Q: How does a nanobody grip a surface where acidic side chains lie among methionines and aromatic rings? That is the problem posed by this site on a DUF7660 domain-containing protein from Brevibacillus.

The target is: MDLFEKRENVDSKDELIEFIKALRNDLQVNPKEWENLSLSDFLEAMESWMEDTIDMGYLPEQPEWKSLAAILYMGKIYE

The starting nanobody is: QVQLQESGGGLVQAGGSLRLSCAASGYISSNGLRAWYRQAPGKEREFVAAIIRTFGPNYADSVKGRFTISRDNAKNTVYLQMNSLKPEDTAVYYCAAGTRRYGGRGYYWGQGTQVTVSS

Structure prediction before any mutation:
């Protein structure tokens, strides 16, 4: 199951832990697929995605485990 | 640095369909945000639809089931298919693109295309 599919299936604390483990492994194995490799760029991507999509319904008003996975995933790929 | 151009607007009767296009000049990442907004006279601009390549499309509640956003990355173009149009859909439709990578953080808008739905 790729990272995108894993992100969509995060519905619990344990599944978020597993997603973070997969994300760490993906950074080691597939760094070329990451748009954001520095901590600063990763955090900026998370912030930018949240701001750019604030009125679009990608994230619920009350955060869910899936919300955290989405934000982290966009840290990897949002440009 | 990025220019967006909408097309496909016009006059249509209620129940009809239109397809809007938004072509971009300049670089927009396939992982970047593309969106449609609309603004009716005397109202605030409101969100209609958005797409990021890795997430499927997302829609405002008022258009779900009637509108479909899609993108063609080879043509650097996004589309908005609008079916079952209602007079309430009358507005200027704007496309937007979010980007952070080249030239700093930006959110770019097209000039808009008029959609008029007659009853």
């Amino acid at each position: 199951m790729d990272l995108f599919e894993k992100r969509e299936n995060v519905d619990s604390k344990d599944e978020l832990i597993e997603f973070i483990k997969a994300l760490r492994n993906d950074l080691q194995v597939n760094p070329k697929e990451w748009e954001n490799l520095s901590l600063s760029d990763f955090l900026e991507a998370m912030e930018s995605w949240m701001e750019d999509t604030i009125d679009m319904g990608y994230l619920p008003e009350q955060p869910e485990w899936k919300s955290l996975a989405a934000i982290l995933y966009m840290g990897k790929i949002y440009e | 640095q990025v220019q967006l151009q909408e097309s496909g607007g016009g006059l249509v009767q209620a129940g009809g369909s239109l397809r809007l296009s938004c072509a971009a000049s300049g670089y927009i990442s396939s992982n970047g945000l593309r969106a449609w907004y609309r603004q009716a006279p005397g109202k605030e601009r409101e969100f209609v639809a958005a797409i990021i390549r890795t997430f499927g499309p997302n829609y405002a509640d008022s258009v779900k089931g009637r509108f479909t956003i899609s993108r063609d990355n080879a043509k650097n173009t996004v589309y908005l298919q609008m079916n079952s149009l209602k007079p309430e859909d009358t507005a200027v439709y704007y496309c937007a693109a979010g980007t952070r990578r080249y030239g700093g953080r930006g959110y770019y808008w097209g000039q808009g295309t008029q959609v008029t739905v007659s009853s």

A: It needs both nonpolar and polar partners. At the start, binder Leu33, Tyr37, Phe47 and Ala50 surround target Met56, binder Phe55 lies against a largely hydrophobic patch, and arginines in CDR3 pair with target carboxylates. These structures, like every effect on binding described here, come from computation rather than experiment.

Q: The first variant is p.Asn31Met + p.Ala50Lys. Binder Asn31 in CDR1 touches target Ile77, and Ala50 in CDR2 touches target Met56. What happens?

A: Predicted binding is weaker, so the starting design remains the current lead. The variant cannot be placed reliably on the target. A long, charged lysine may suit the space beside target Met56 poorly, but neither mutation is tested alone.

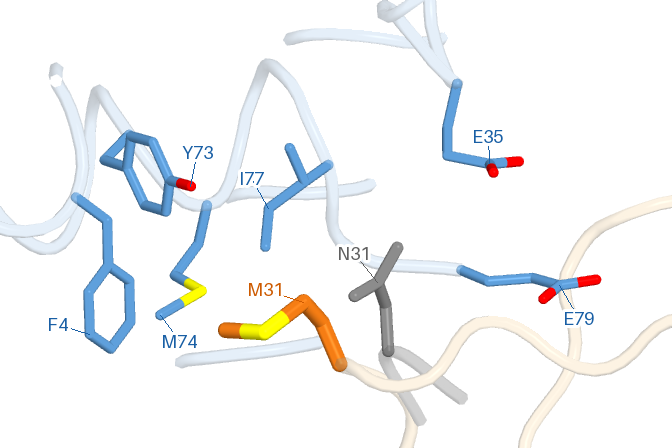
The site of p.Asn31Met, with the old side chain gray, the new one orange and target residues, including Ile77 and Glu79, blue. In every panel, a dashed line is a polar contact in that particular model; the discussion ignores those that don't recur across predictions.

Q: What about p.Ile51Gly + p.Arg105Asn? Ile51 in CDR2 only grazes target Tyr58, while Arg105 in CDR3 hydrogen-bonds to target Ser48 and forms salt bridges with target Glu51 and Asp52.

A: Predicted binding is essentially unchanged, and the pair is not kept. Gly51 still grazes the target, and Asn105 finds no lasting partner. New contacts from binder Ala50 to target Tyr58 and binder Ile52 to target Tyr78 may compensate, or the salt bridges may be worth little.

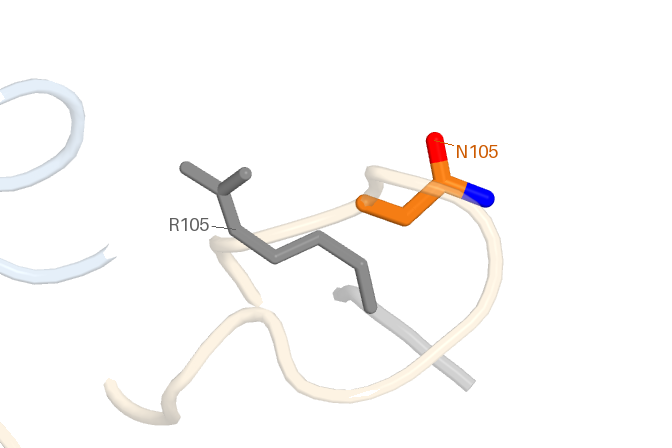
The site of p.Arg105Asn, with the old binder overlaid on the new pose and no target residue near enough to draw.

Q: Tyr107 in CDR3 lightly brushes target Asp52 and Met56. How does p.Tyr107Arg fare?

A: Predicted affinity is about the same, so tyrosine stays. The arginine hydrogen-bonds to the backbone of target Asp52, and binder Ala50 gains a bond to target Tyr58. These bonds may only repay the cost of shedding water.

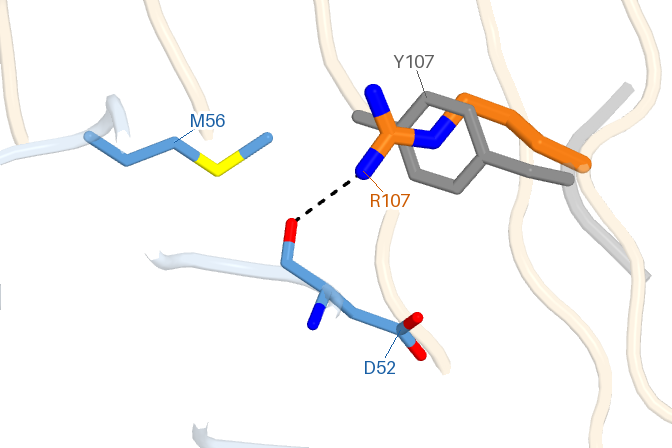
Mutation p.Tyr107Arg beside target Asp52 and Met56.

Q: And p.Leu33Lys + p.Asn58His? Leu33 in CDR1 rests against target Asp52, Thr53 and Met56. Asn58 in CDR2 hydrogen-bonds to the backbone of target Met56 and touches target Tyr58.

A: The pair is computed to be unfavorable and is dropped. No trustworthy bound structure emerges. Both mutations alter partners of target Met56, so either could disturb the fit there.

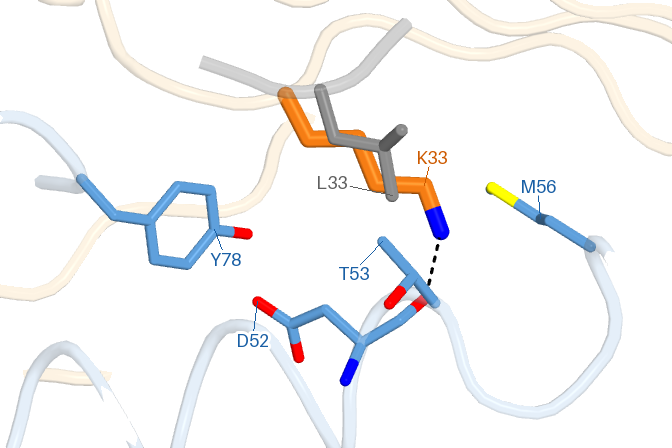
Mutation p.Leu33Lys with target Asp52, Thr53, Met56 and Tyr78.

Q: Thr54 in CDR2 contacts target Phe4 and Ile77. What does p.Thr54Met do?

A: It leaves predicted binding about where it was and is not adopted. Methionine keeps both contacts and reaches target Tyr73, while binder Ile52 meets target Tyr58. More nonpolar surface here apparently buys little.

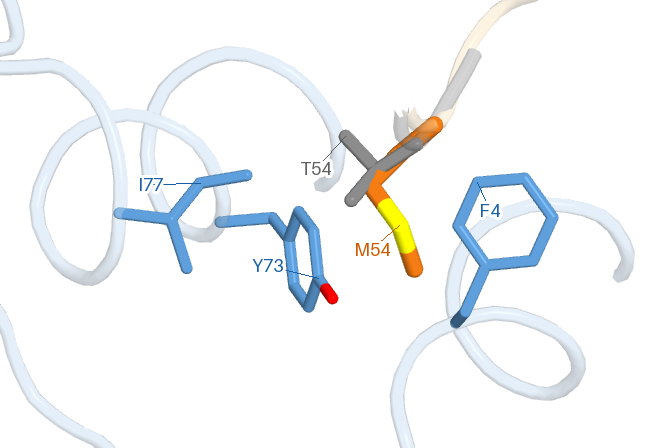
Mutation p.Thr54Met among target Phe4, Tyr73 and Ile77.

Q: And p.Thr54Gly, which removes the side chain touching target Phe4 and Ile77?

A: Predicted binding is much stronger, and this variant becomes the current lead. The Gly54 backbone hydrogen-bonds to target Arg7, and binder Ile52 gains contact with target Tyr58 and Tyr78. Glycine allows close approach and backbone angles that other residues resist, which probably lets the loop settle against the target.

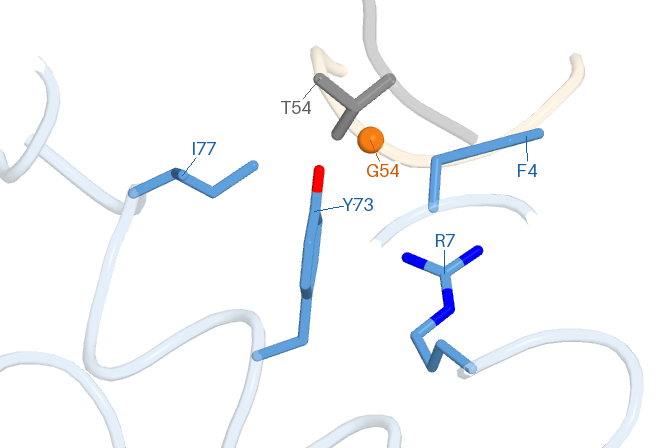
Mutation p.Thr54Gly with target Phe4, Arg7, Tyr73 and Ile77.

Q: Nearby in CDR2, Pro57 makes only glancing contact with target Tyr58. What follows from p.Pro57Thr?

A: Predicted affinity is lower, so proline stays. Threonine is just as marginal a contact. Binder Gly56 gains a hydrogen bond to target Tyr58 and CDR3 gains salt bridges, but Gly54 loses its bond to target Arg7. Proline's rigid ring may hold the loop in the shape that bond needs.

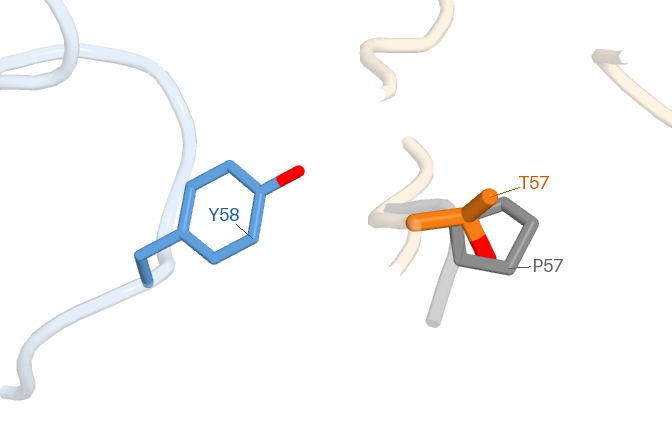
Mutation p.Pro57Thr next to target Tyr58.

Q: Gly98 in CDR3 scarcely reaches target Tyr78. What is the effect of p.Gly98Ala?

A: Predicted binding is improved, and Ala98 joins Gly54 in the current lead. The alanine sits against target Asp52. Its methyl group plausibly fills a small gap, and it may also make the loop less flexible.

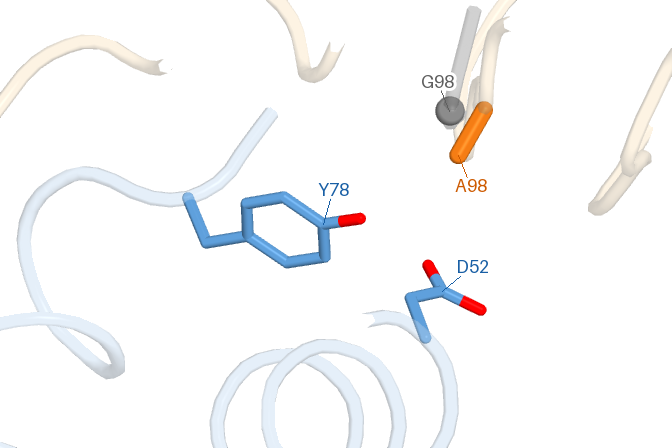
Mutation p.Gly98Ala with target Asp52 and Tyr78.

Q: What about p.Arg100Ile in CDR3? On the target, this arginine forms a salt bridge with Glu44, hydrogen-bonds to Asn36 and the backbones of Asp41, Tyr78 and Glu79, and also lies along Ala45 and Ser48.

A: Predicted affinity hardly moves, and the current lead stands. Isoleucine loses the polar bonds but still touches target Ala45, Tyr78 and Glu79. This suggests that packing matters more here than charge, perhaps because burying arginine costs about as much as its bonds return.

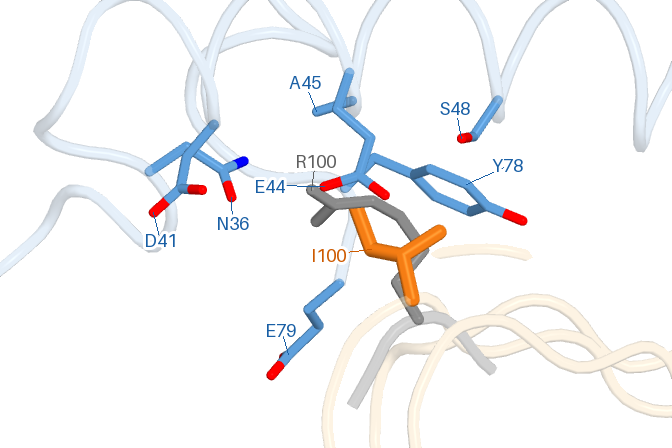
Mutation p.Arg100Ile with target residues including Glu44, Ala45, Tyr78 and Glu79.

Q: In the current lead, binder Tyr107 rests against target Asp52. How does p.Tyr107Arg behave in this setting?

A: Again predicted binding is unchanged, and the mutation is set aside. Arginine bonds to the backbone of target Asp52 without forming a salt bridge, so a nearby acid does not guarantee charge pairing.

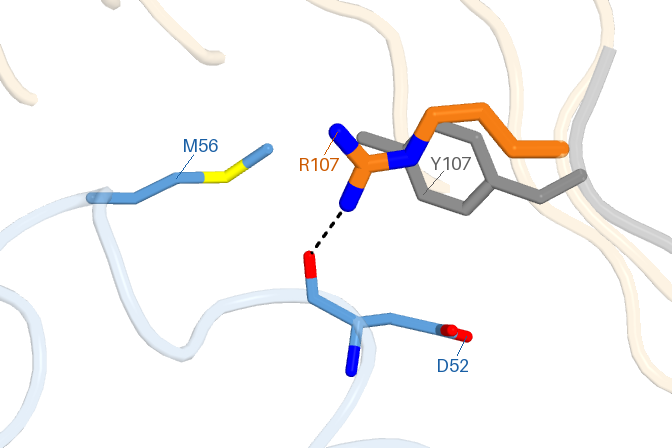
Mutation p.Tyr107Arg near target Asp52 and Met56.

Q: Asn31 in CDR1 now just skims target Glu79. What does p.Asn31Glu give?

A: It is computed to be neutral and is not carried forward. Glutamate also just skims that residue, probably staying wet enough for the like charges to matter little.

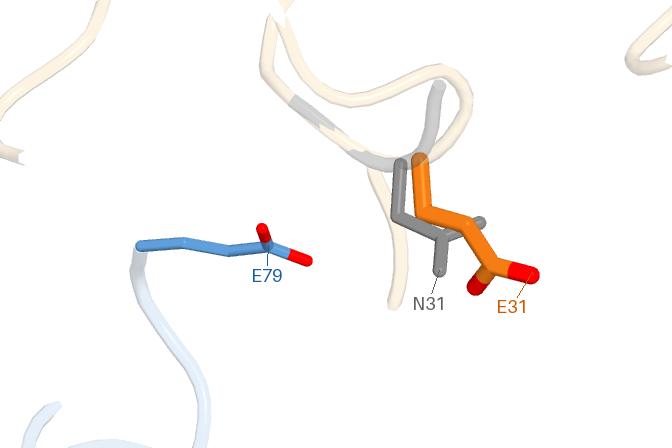
Mutation p.Asn31Glu beside target Glu79.

Q: Consider p.Phe55Gly + p.Thr99Val. Phe55 in CDR2 contacts target Arg7, Trp49, Tyr58, Ala70 and Met74, while Thr99 in CDR3 hardly meets target Glu79.

A: Predicted binding is far weaker, and both are discarded. Gly55 merely brushes target Phe4, and Val99 stays peripheral. Binder Arg53 loses its contacts with target Glu35 and Ile77, though Leu33 gains target Tyr78. Taking the aromatic ring off its hydrophobic patch is the likeliest cause, but the variant does not isolate it.

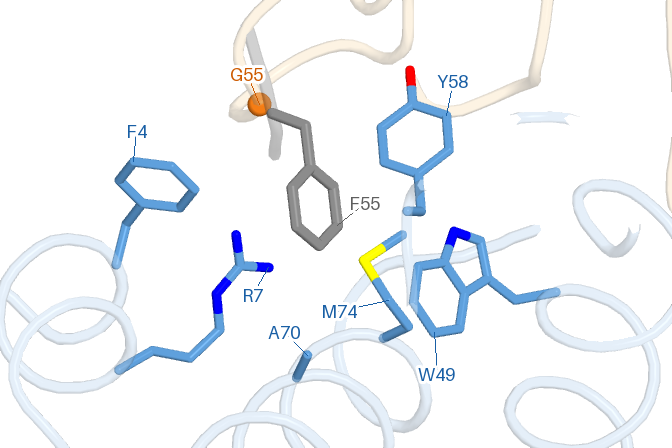
Mutation p.Phe55Gly with target Phe4, Arg7, Trp49, Tyr58, Ala70 and Met74.

Q: Binder Ala50 now touches both target Met56 and Tyr58. How does p.Ala50Met do?

A: Predicted affinity is much lower, so alanine stays. Methionine touches the same residues, but binder Tyr37, in the framework, loses its hydrogen bond and packing with target Asp55, and binder Leu33 loses target Thr53. The larger side chain seems to wedge the surfaces apart, which would also fit the earlier variant containing Lys50.

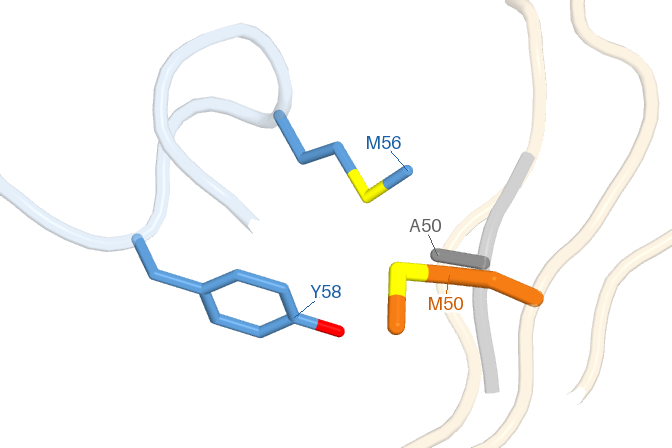
Mutation p.Ala50Met against target Met56 and Tyr58.

Q: What of p.Asn58Tyr? It replaces the binder asparagine that bonds to the backbone of target Met56 and leans on target Tyr58.

A: Predicted binding is sharply reduced, and asparagine is retained. The new ring contacts target Met56, Gly57 and Tyr58, but the hydrogen bond is gone. Binder Tyr37 loses packing against target Asp55 and Met56, as does binder Ala50 against target Tyr58. A small polar group probably fits where a ring does not, consistent with the earlier variant containing His58.

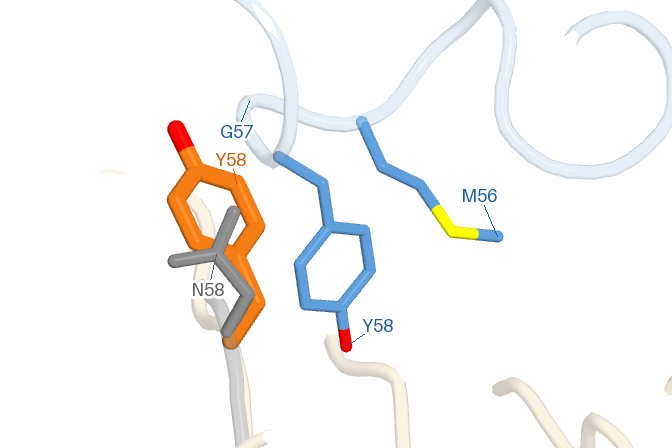
Mutation p.Asn58Tyr with target Met56, Gly57 and Tyr58.

Q: Binder Gly54 bonds through its backbone to target Arg7. What happens with p.Gly54Glu?

A: This is computed to be unfavorable, so glycine remains. Glutamate hydrogen-bonds to target Tyr73 instead of pairing with Arg7. CDR1 picks up contacts, while binder Arg53 and Arg100 lose some. Together with threonine and methionine, this suggests that a side chain here hinders the backbone's approach.

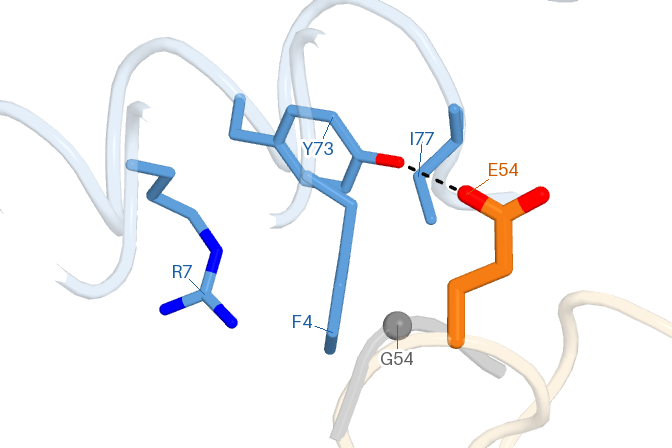
Mutation p.Gly54Glu among target Phe4, Arg7, Tyr73 and Ile77.

Q: And p.Ile52Val + p.Arg100Leu? Ile52 in CDR2 touches target Tyr58, Met74 and Tyr78, and binder Arg100 holds its polar network, including the salt bridge to target Glu44.

A: Predicted affinity is higher, making this the current lead. Val52 keeps both target tyrosines but gives up target Met74. Leu100 lies against target Glu44, Ala45, Ser48, Tyr78 and Glu79, while binder Arg101 takes over the bonds to target Glu44 and the Asp41 backbone. Leucine may supply the packing while its neighbor supplies the charge, although neither mutation can be credited alone.

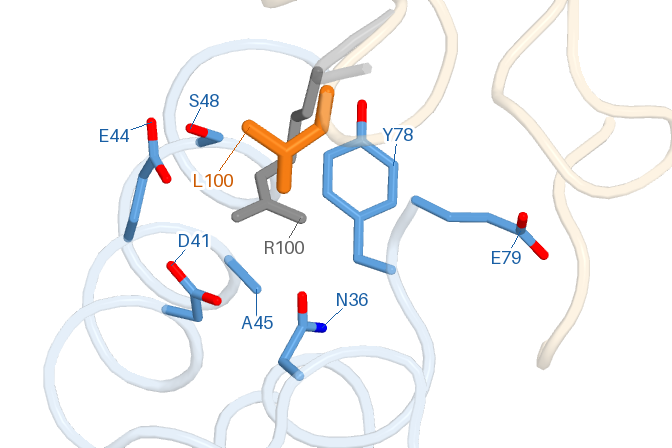
Mutation p.Arg100Leu with target residues including Asp41, Glu44, Ala45, Ser48 and Tyr78.

Q: Which design is best overall?

A: The one carrying p.Ile52Val + p.Thr54Gly + p.Gly98Ala + p.Arg100Leu. Its predicted binding is far stronger than the starting design's, and its interface is modelled with confidence.

Its sequence is: QVQLQESGGGLVQAGGSLRLSCAASGYISSNGLRAWYRQAPGKEREFVAAIVRGFGPNYADSVKGRFTISRDNAKNTVYLQMNSLKPEDTAVYYCAAATLRYGGRGYYWGQGTQVTVSS

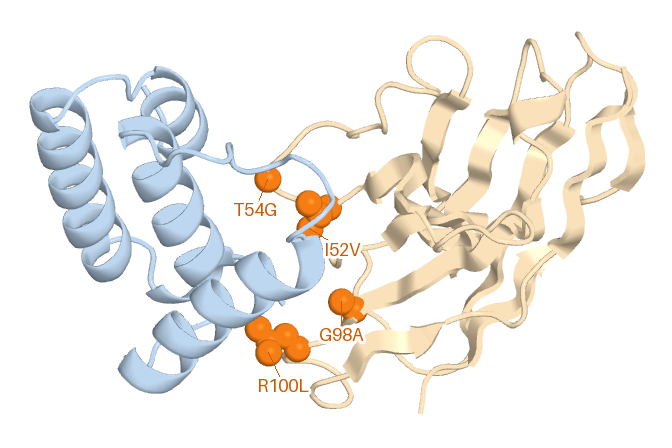
The whole final complex, with the target pale blue, the binder pale orange and side chains that differ from the start as orange spheres.

Q: So what does this target want from a binder?

A: The predictions favor a close fit over added bulk or charge. Around target Met56, they favor binder Leu33, Tyr37 and Phe47 as packing partners, a small Ala50 and a hydrogen-bonding Asn58. Elsewhere in CDR2, they favor Gly54 with its backbone facing target Arg7, a rigid Pro57 and, probably, an aromatic ring at 55. In CDR3, alanine is preferred to glycine at 98, and Leu100 is favored in combination with Val52, leaving binder Arg101 to engage the target's acids.

The changes they disfavor are bulk at binder positions 50 and 58, a side chain at 54, loss of Pro57 and, on the evidence of paired mutations only, lysine beside target Met56 or removal of Phe55. Changing the charge at binder positions 31, 105 or 107 brings no predicted gain in the variants tried.